Interviewer: The target is a bacterial SET domain-containing protein-lysine N-methyltransferase.

Target sequence: MQNIKNQKMKRKLAKYKPGGYQLRVGRSSAGLGLFALEEIPKGVCLIEYFGRTISSAEEYTSRSKYLFEINSRRTIDGQTRANRARYANHSCRPNAEAKIYRGRVFLMSRRKIKTGEEITYDYGKTYWREHIAPKGCRCVKCVPSQLKAKTVL

Starting nanobody, numbered sequentially along the chain: QVQLVESGGGLVQAGGSLRLSCAASGSNPSIDIMGWYRQAPGKQREVVATSLDGGITNYADSVKGRFTISRDNDKNTVDLQMNNLKPEDTADYYCRAIRFILGRGEYDYWGQGTQVTVSS

Modelled complex:
Amino acid sequence: MQNIKNQKMKRKLAKYKPGGYQLRVGRSSAGLGLFALEEIPKGVCLIEYFGRTISSAEEYTSRSKYLFEINSRRTIDGQTRANRARYANHSCRPNAEAKIYRGRVFLMSRRKIKTGEEITYDYGKTYWREHIAPKGCRCVKCVPSQLKAKTVL
Amino acid sequence: QVQLVESGGGLVQAGGSLRLSCAASGSNPSIDIMGWYRQAPGKQREVVATSLDGGITNYADSVKGRFTISRDNDKNTVDLQMNNLKPEDTADYYCRAIRFILGRGEYDYWGQGTQVTVSS
Repeated sequence: MQNIKNQKMKRKLAKYKPGGYQLRVGRSSAGLGLFALEEIPKGVCLIEYFGRTISSAEEYTSRSKYLFEINSRRTIDGQTRANRARYANHSCRPNAEAKIYRGRVFLMSRRKIKTGEEITYDYGKTYWREHIAPKGCRCVKCVPSQLKAKTVL
Repeated sequence: QVQLVESGGGLVQAGGSLRLSCAASGSNPSIDIMGWYRQAPGKQREVVATSLDGGITNYADSVKGRFTISRDNDKNTVDLQMNNLKPEDTADYYCRAIRFILGRGEYDYWGQGTQVTVSS
């Protein structure tokens, strides 16, 4: 029992190790997106969302669109182009999820991801869906259709 | 701290026009969504028009063709041109700004409101 617990912790620590899978930035219906270049199993680390760590005071005044809040005191500014994770788009039916581990942010697969599939995660924009968009969903699959059908002006 | 200040409300006769203006002040961070909401006496607050970063706009059905939202992303200002006003447009009009930060949440800012009264 203790041996199994130790192996589980070991696998969890190794689990947050980016760079094991080939990814590509490419065109999507939302502009640019992040895509798998190979089949990716469930439950593995895809990429780190990295950048300069900033305080909550600096976060408040920042004009960056790539802020990722870690906690009430720390935020990652992922504005650098080297942060390829910034191209992963939102979906209400995501194949990935963001996990915070030891002050760092990782995108982890939620299910098997096929070659060529776009990597997406839930940005947590529920408030936008409920109050701004008439149908609620803001993912690449839903928002472009809604925008074409309902907001053509 | 983002502070929203509305202006341009007032009394107007039916068929007239008003232009509402809203300016964000203070530290002026990036804002993802700006919009106008209204609340008539005894009714729930409702969306009138929104402008997303990237130029996409949405309008309530009751104002389509009469109202036009415009936004200046550099200044974080948003205006609402209201034409062919009707008595049912009488309400308090509120500016709203939403700043999205990945991970934990959204910042949601409201103005204090400006009253529009449309007399018949």

Designer: All structures and binding effects here are computed rather than measured, and may be mistaken.

Interviewer: What does R99P/D108E do?

Designer: In the binder's CDR3, Arg99 hydrogen-bonds to the backbone of target Glu59, Tyr60 and Ser62, while Asp108 has no steady contact. The predicted effect is negative, and no reliable pose emerges. Proline cannot supply arginine's hydrogen bonds, a plausible cause, though the replacements are not separated.

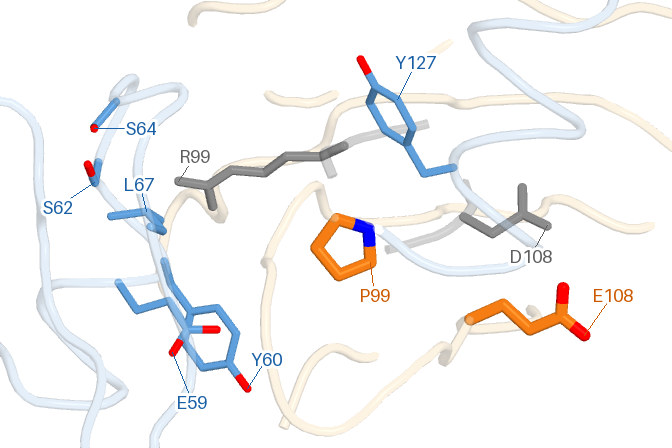
R99P/D108E near target Glu59, Tyr60 and Ser62, with old side chains gray, new ones orange and target residues blue. The close-ups each come from a single predicted structure, whose polar contacts are dashed; a bond that most other predictions lack is treated as absent in the text.

Interviewer: And I33V/G103M?

Designer: Ile33 in CDR1 makes no lasting contact, and Gly103 in CDR3 grazes target Phe68 and Glu69. This mutant is predicted to bind much more weakly. Its placement is uncertain, and either replacement could be responsible.

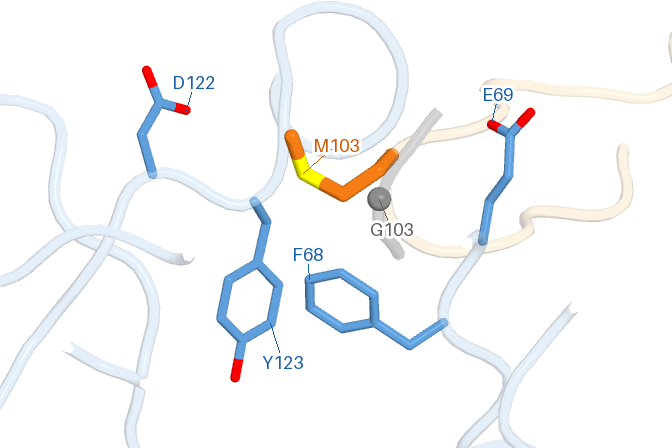
G103M beside target Phe68, Glu69 and Tyr123.

Interviewer: What about G103M alone?

Designer: Only that glycine beside target Phe68 and Glu69 changes. The modelled interaction again gets far weaker, with no dependable pose, so methionine suffices for the loss. The loop may need glycine's small size or backbone freedom.

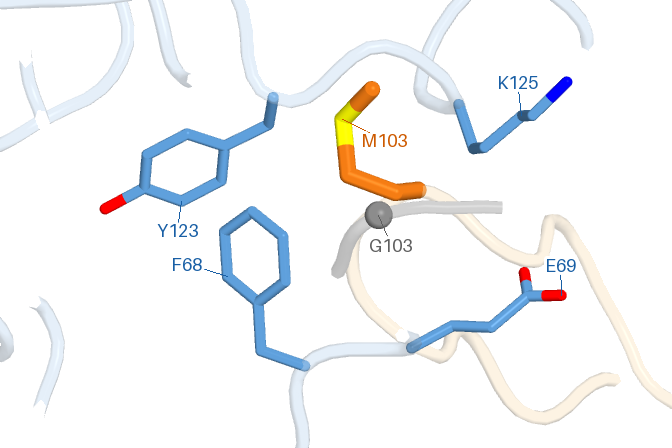
G103M with target Phe68, Glu69, Tyr123 and Lys125.

Interviewer: How does I33F/R99G fare?

Designer: It replaces the binder's non-contacting Ile33 and the arginine that bonds to the target backbone. By the model, it is less likely to bind, and its pose is unresolved. Both mutants lacking Arg99 suffer, suggesting that those bonds matter, but each carries another replacement.

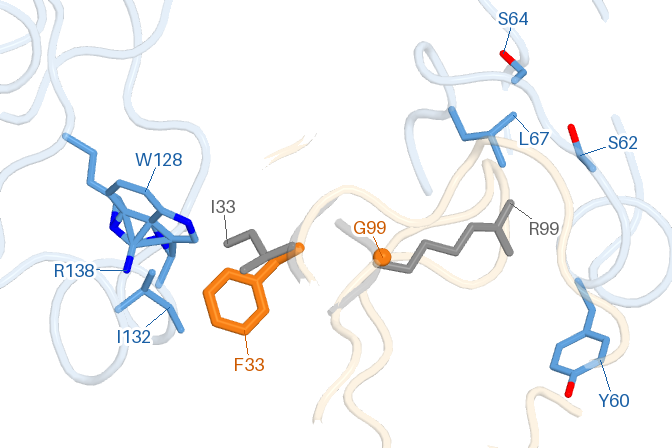
I33F/R99G laid onto the reference pose, with target Tyr60, Ser62, Trp128 and Ile132.

Interviewer: What happens with S27D/S30M?

Designer: In CDR1, Ser27 brushes target Tyr60 and Thr61, and Ser30 rests against target Arg63 and Lys65. The predicted effect is neutral. The pose shifts, yet both new residues keep the same partners, apparently adding nothing useful.

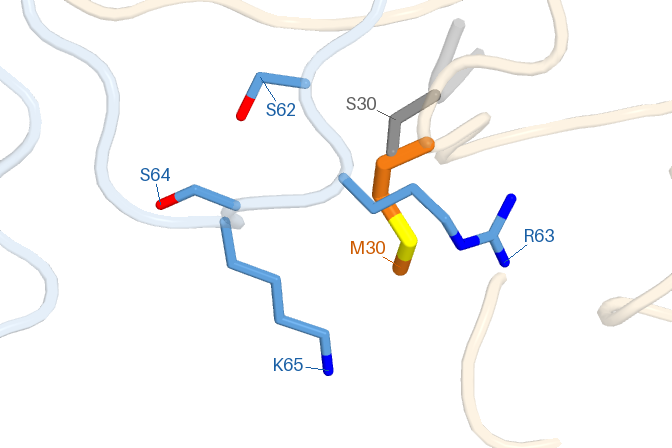
S30M near target Ser62, Arg63 and Lys65.

Interviewer: And I31R/L102P?

Designer: The binder's Ile31 only skims target Lys65. Its Leu102 nestles against target Tyr49, Phe68 and Tyr123 and pairs backbones with Leu67 and Glu69. The change is expected to reduce affinity sharply, and no trustworthy pose remains. Proline lacks the amide hydrogen used in strand pairing, making it the likelier culprit, though Arg31 could contribute.

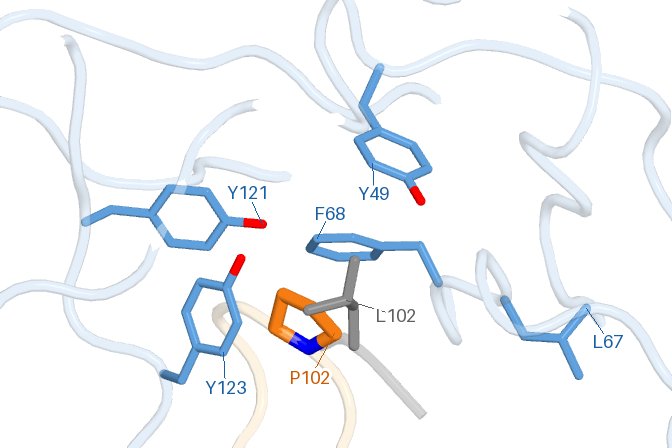
L102P among target Tyr49, Leu67, Phe68 and Tyr123.

Interviewer: What does N28V do?

Designer: Asn28 in CDR1 hydrogen-bonds through its backbone to target Arg63. Predicted binding is essentially unchanged. Valine keeps the bond, presumably because it does not depend on the side chain.

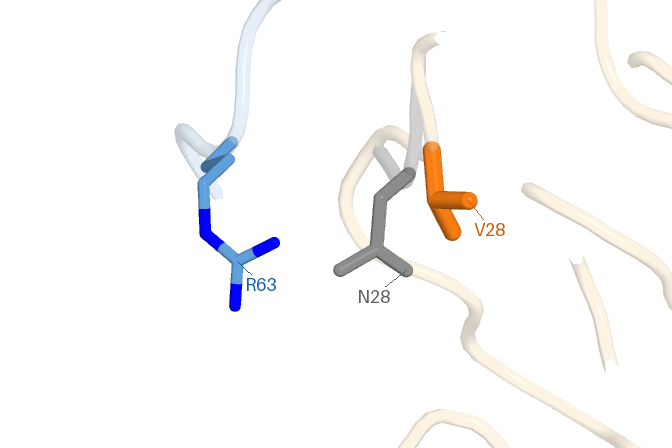
N28V beside target Arg63.

Interviewer: How about G103Y?

Designer: This returns to the binder glycine next to target Phe68 and Glu69. The modelled interaction gets weaker, though less drastically than with methionine, and the pose is uncertain. Both bulky residues do harm, which fits a turn that prefers glycine. The starting design remains the reference.

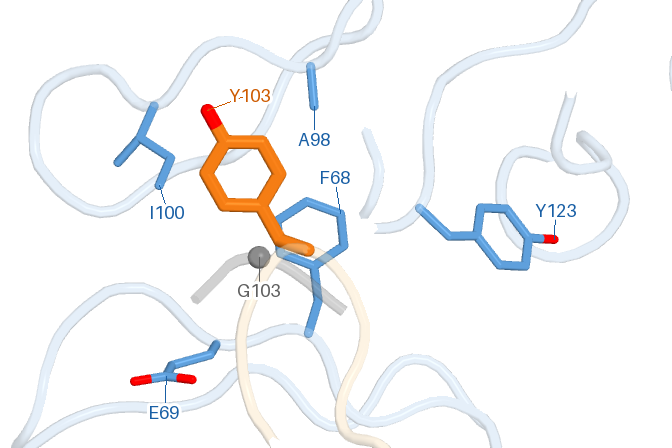
G103Y near target Phe68, Glu69 and Tyr123.

Interviewer: And S30Y?

Designer: The binder's Ser30 lies against target Arg63 and Lys65. With tyrosine it is predicted to bind more tightly, and this becomes the reference. In a shifted pose, Tyr30 pairs backbones with target Tyr60, packs against Ser62 and Arg63, and hydrogen-bonds to Lys65. Binder Val2 and Pro29 settle on target Tyr60 and binder Tyr107 bonds to Glu69, while Gln1 and Asn28 lose their contacts. A rigid ring with a polar tip may suit this loop better than methionine does.

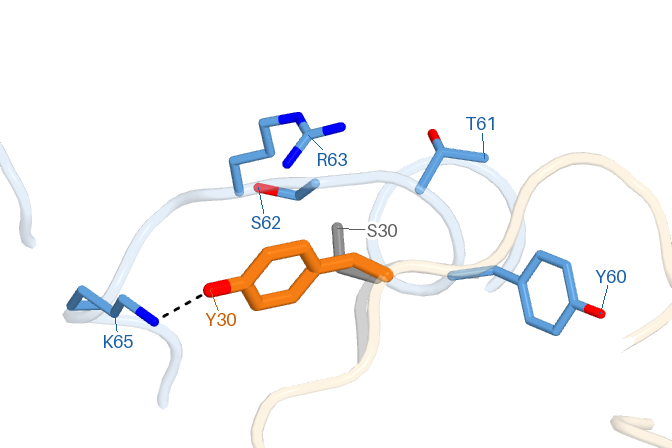
S30Y with target Tyr60, Ser62, Arg63 and Lys65, the old binder laid onto the new pose.

Interviewer: What about E106A?

Designer: In the reference, CDR3's Glu106 touches and hydrogen-bonds to target Thr126. The predicted effect is positive, so alanine is carried forward alongside Tyr30. Ala106 keeps the packing without the bond. Binder Arg96, Phe100 and Leu102 gain contact with target Glu130, Thr126 and Leu67 respectively, although binder Arg104 loses its salt bridge to Glu69. Perhaps a small, uncharged residue lets the loop settle closer to a surface bearing glutamates.

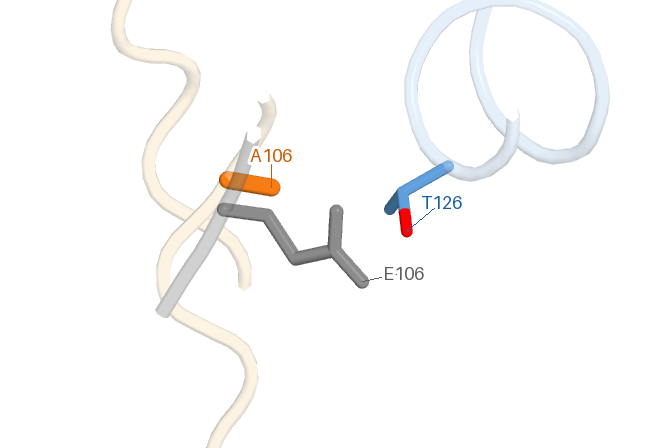
E106A beside target Thr126.

Interviewer: Does G54D change anything?

Designer: Gly54 in CDR2 has no steady partner. The modelled interaction stays about as strong. Asp54 just reaches target Lys135, and binder Ile56 packs against that lysine, but these contacts seem too peripheral to matter.

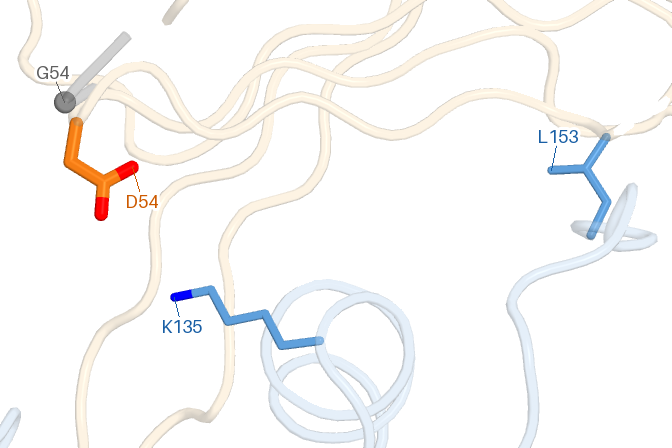
G54D near target Lys135 and Leu153.

Interviewer: And S27N/G54A?

Designer: Binder Ser27 lightly touches target Tyr60 and Thr61, while Gly54 is free. No real change in affinity is expected. Asn27 packs against Thr61, and Ala54 finds no partner. CDR1 trades contacts with target Tyr60 for others at Ser62, Arg63 and Ser64, apparently an even exchange.

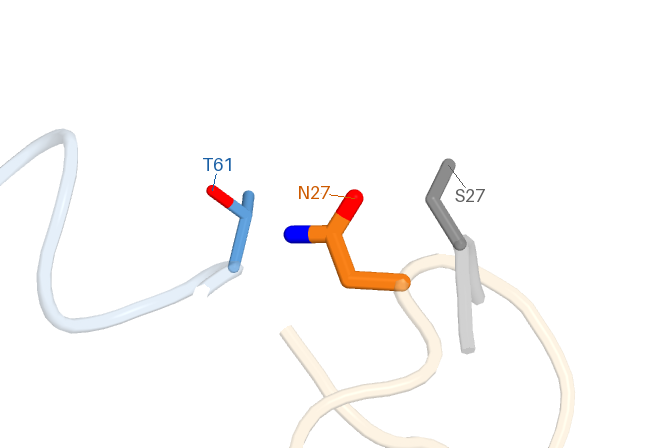
S27N beside target Thr61, the old binder laid onto the new pose.

Interviewer: How does I31L fare?

Designer: In the current reference, binder Ile31 has no stable target contact. The mutant is about as likely to bind, by the model. Leucine makes no contact either, as might be expected of so conservative a swap.

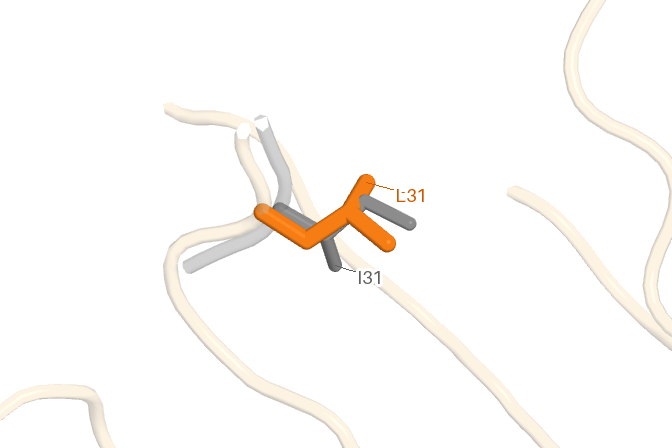
I31L, with no target residue close enough to draw.

Interviewer: What about I33V alone?

Designer: The binder's Ile33 now packs against target Glu130. The predicted effect is negligible. The shorter valine hardly reaches Glu130, but binder Phe100 gains contact there, Ile98 meets target Thr126 and Ile56 meets Lys135, possibly compensating.

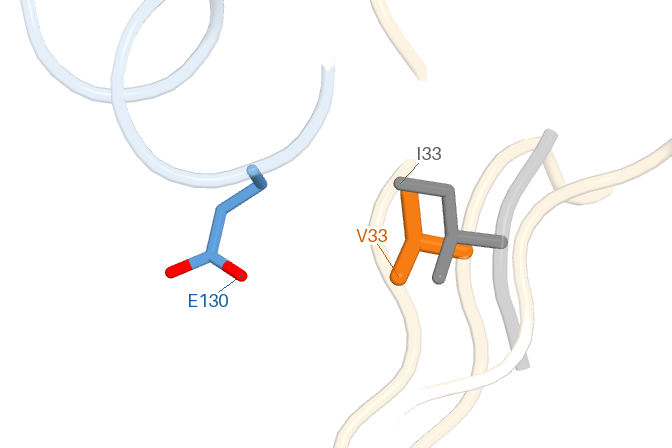
I33V beside target Glu130.

Interviewer: And G26F?

Designer: Gly26 in CDR1 grazes target Tyr60. Modelled binding holds level. The new ring finds no steady partner. Binder Val2, Pro29 and Tyr30 give up contacts with Tyr60, while Gln1 takes one up and Asn28 bonds to target Arg63. CDR1 seems to have several comparable arrangements.

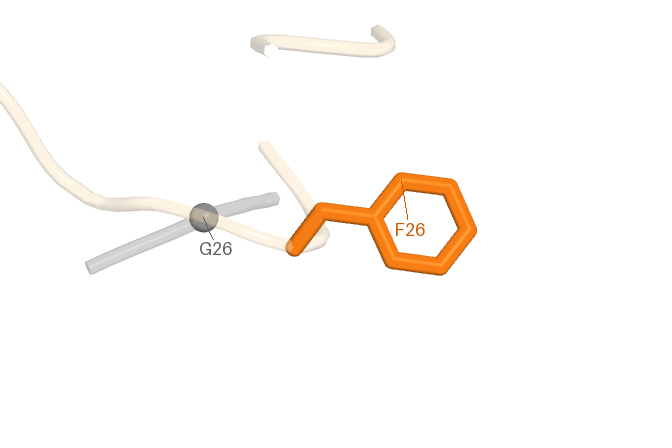
G26F, with the old binder laid onto the new pose and no target residue close enough to draw.

Interviewer: What does L102V do?

Designer: Binder Leu102 sits among target Tyr49, Leu67, Phe68, Tyr121 and Tyr123, pairing backbones with Leu67 and Glu69. Valine is predicted to bind about as tightly. The pose shifts, with CDR1 moving from target Tyr60 toward Thr61 and Arg63. Val102 packs only against Phe68 and Tyr123 but preserves the backbone bonds. Together with the proline mutant, this suggests that strand pairing matters more than filling the whole pocket.

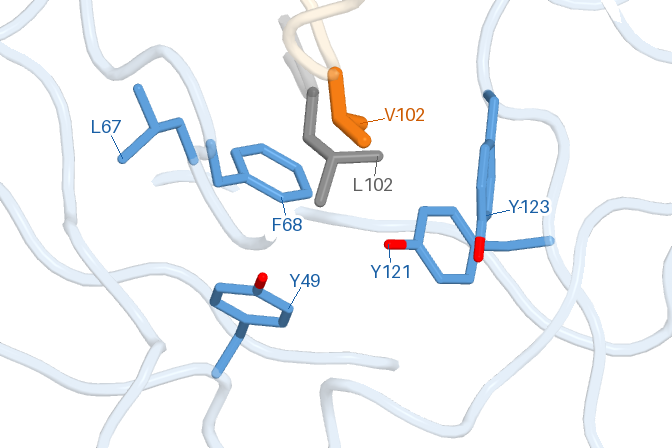
L102V among target Tyr49, Leu67, Phe68, Tyr121 and Tyr123.

Interviewer: How about G54D/A106E?

Designer: Binder Gly54 has no partner, and Ala106 rests on target Thr126. The modelled interaction gets weaker. In a shifted pose, Asp54 makes no steady contact and Glu106 packs against Thr126 without its earlier hydrogen bond. Binder Arg99 gains a bond to the backbone of target Tyr60, but Phe100 and Leu102 lose the contacts that came with alanine. Since G54D alone is neutral, the restored glutamate is the probable cause.

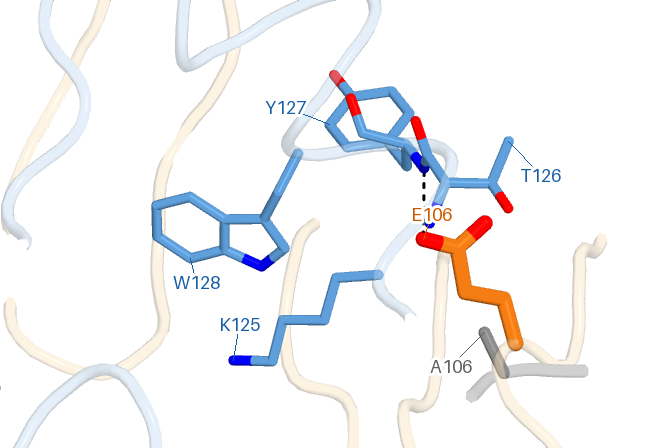
A106E near target Lys125, Thr126 and Tyr127.

Interviewer: And I33K/R104I?

Designer: Binder Ile33 packs against target Glu130, and Arg104 in CDR3 against target Glu69. The pair is expected to enhance affinity and becomes the reference. Lys33 forms a salt bridge with Glu130 and hydrogen-bonds to its backbone, while Ile104 keeps the packing on Glu69. Binder Tyr30 gains target Thr61, and Phe100 moves from Thr126 to Glu130. Binder Tyr37 loses its bond to Glu130, and Leu102 its packing on Leu67. The new charge pair is an appealing explanation, but neither replacement appears alone, so the credit cannot be divided.

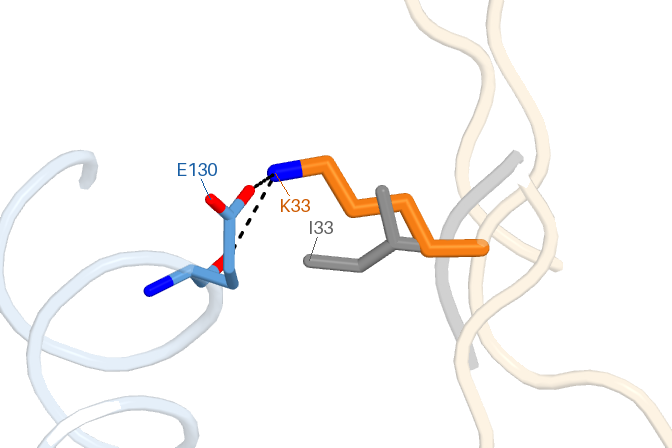
I33K beside target Glu130.

Interviewer: Which design comes out best overall?

Designer: The one carrying S30Y/I33K/R104I/E106A. It is predicted to bind far more tightly than the start, with moderate confidence in the modelled interface.

Its sequence: QVQLVESGGGLVQAGGSLRLSCAASGSNPYIDKMGWYRQAPGKQREVVATSLDGGITNYADSVKGRFTISRDNDKNTVDLQMNNLKPEDTADYYCRAIRFILGIGAYDYWGQGTQVTVSS

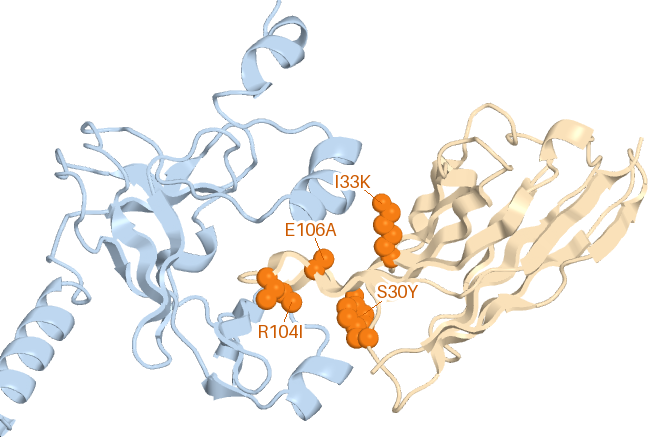
The whole final complex, with the target pale blue, the binder pale orange and side chains that differ from the start as orange spheres.

Interviewer: What does this target want from a binder?

Designer: The predictions favor a CDR3 that pairs backbones with the target strand from Leu67 to Glu69. Binder position 102 suits a hydrophobic residue, leucine or valine, against target Phe68 and Tyr123, with Ile101 packing alongside and glycine at 103. Arg99 appears worth keeping for its bonds to the backbone of target Glu59 and Ser62.

On one flank, they favor tyrosine at binder position 30, lying along the target from Tyr60 to Arg63. On the other, they favor small, neutral alanine at 106 against target Thr126. Target Glu130 is met by binder Lys33 and Arg96, with Phe100 packing nearby, although the support for Lys33 comes only together with Ile104.

The predictions argue against bulk at binder position 103 and glutamate at 106 and, less directly, against proline at 102 or losing Arg99. The replacements at 26, 27, 28 and 54, and leucine at 31, offer no evident gain.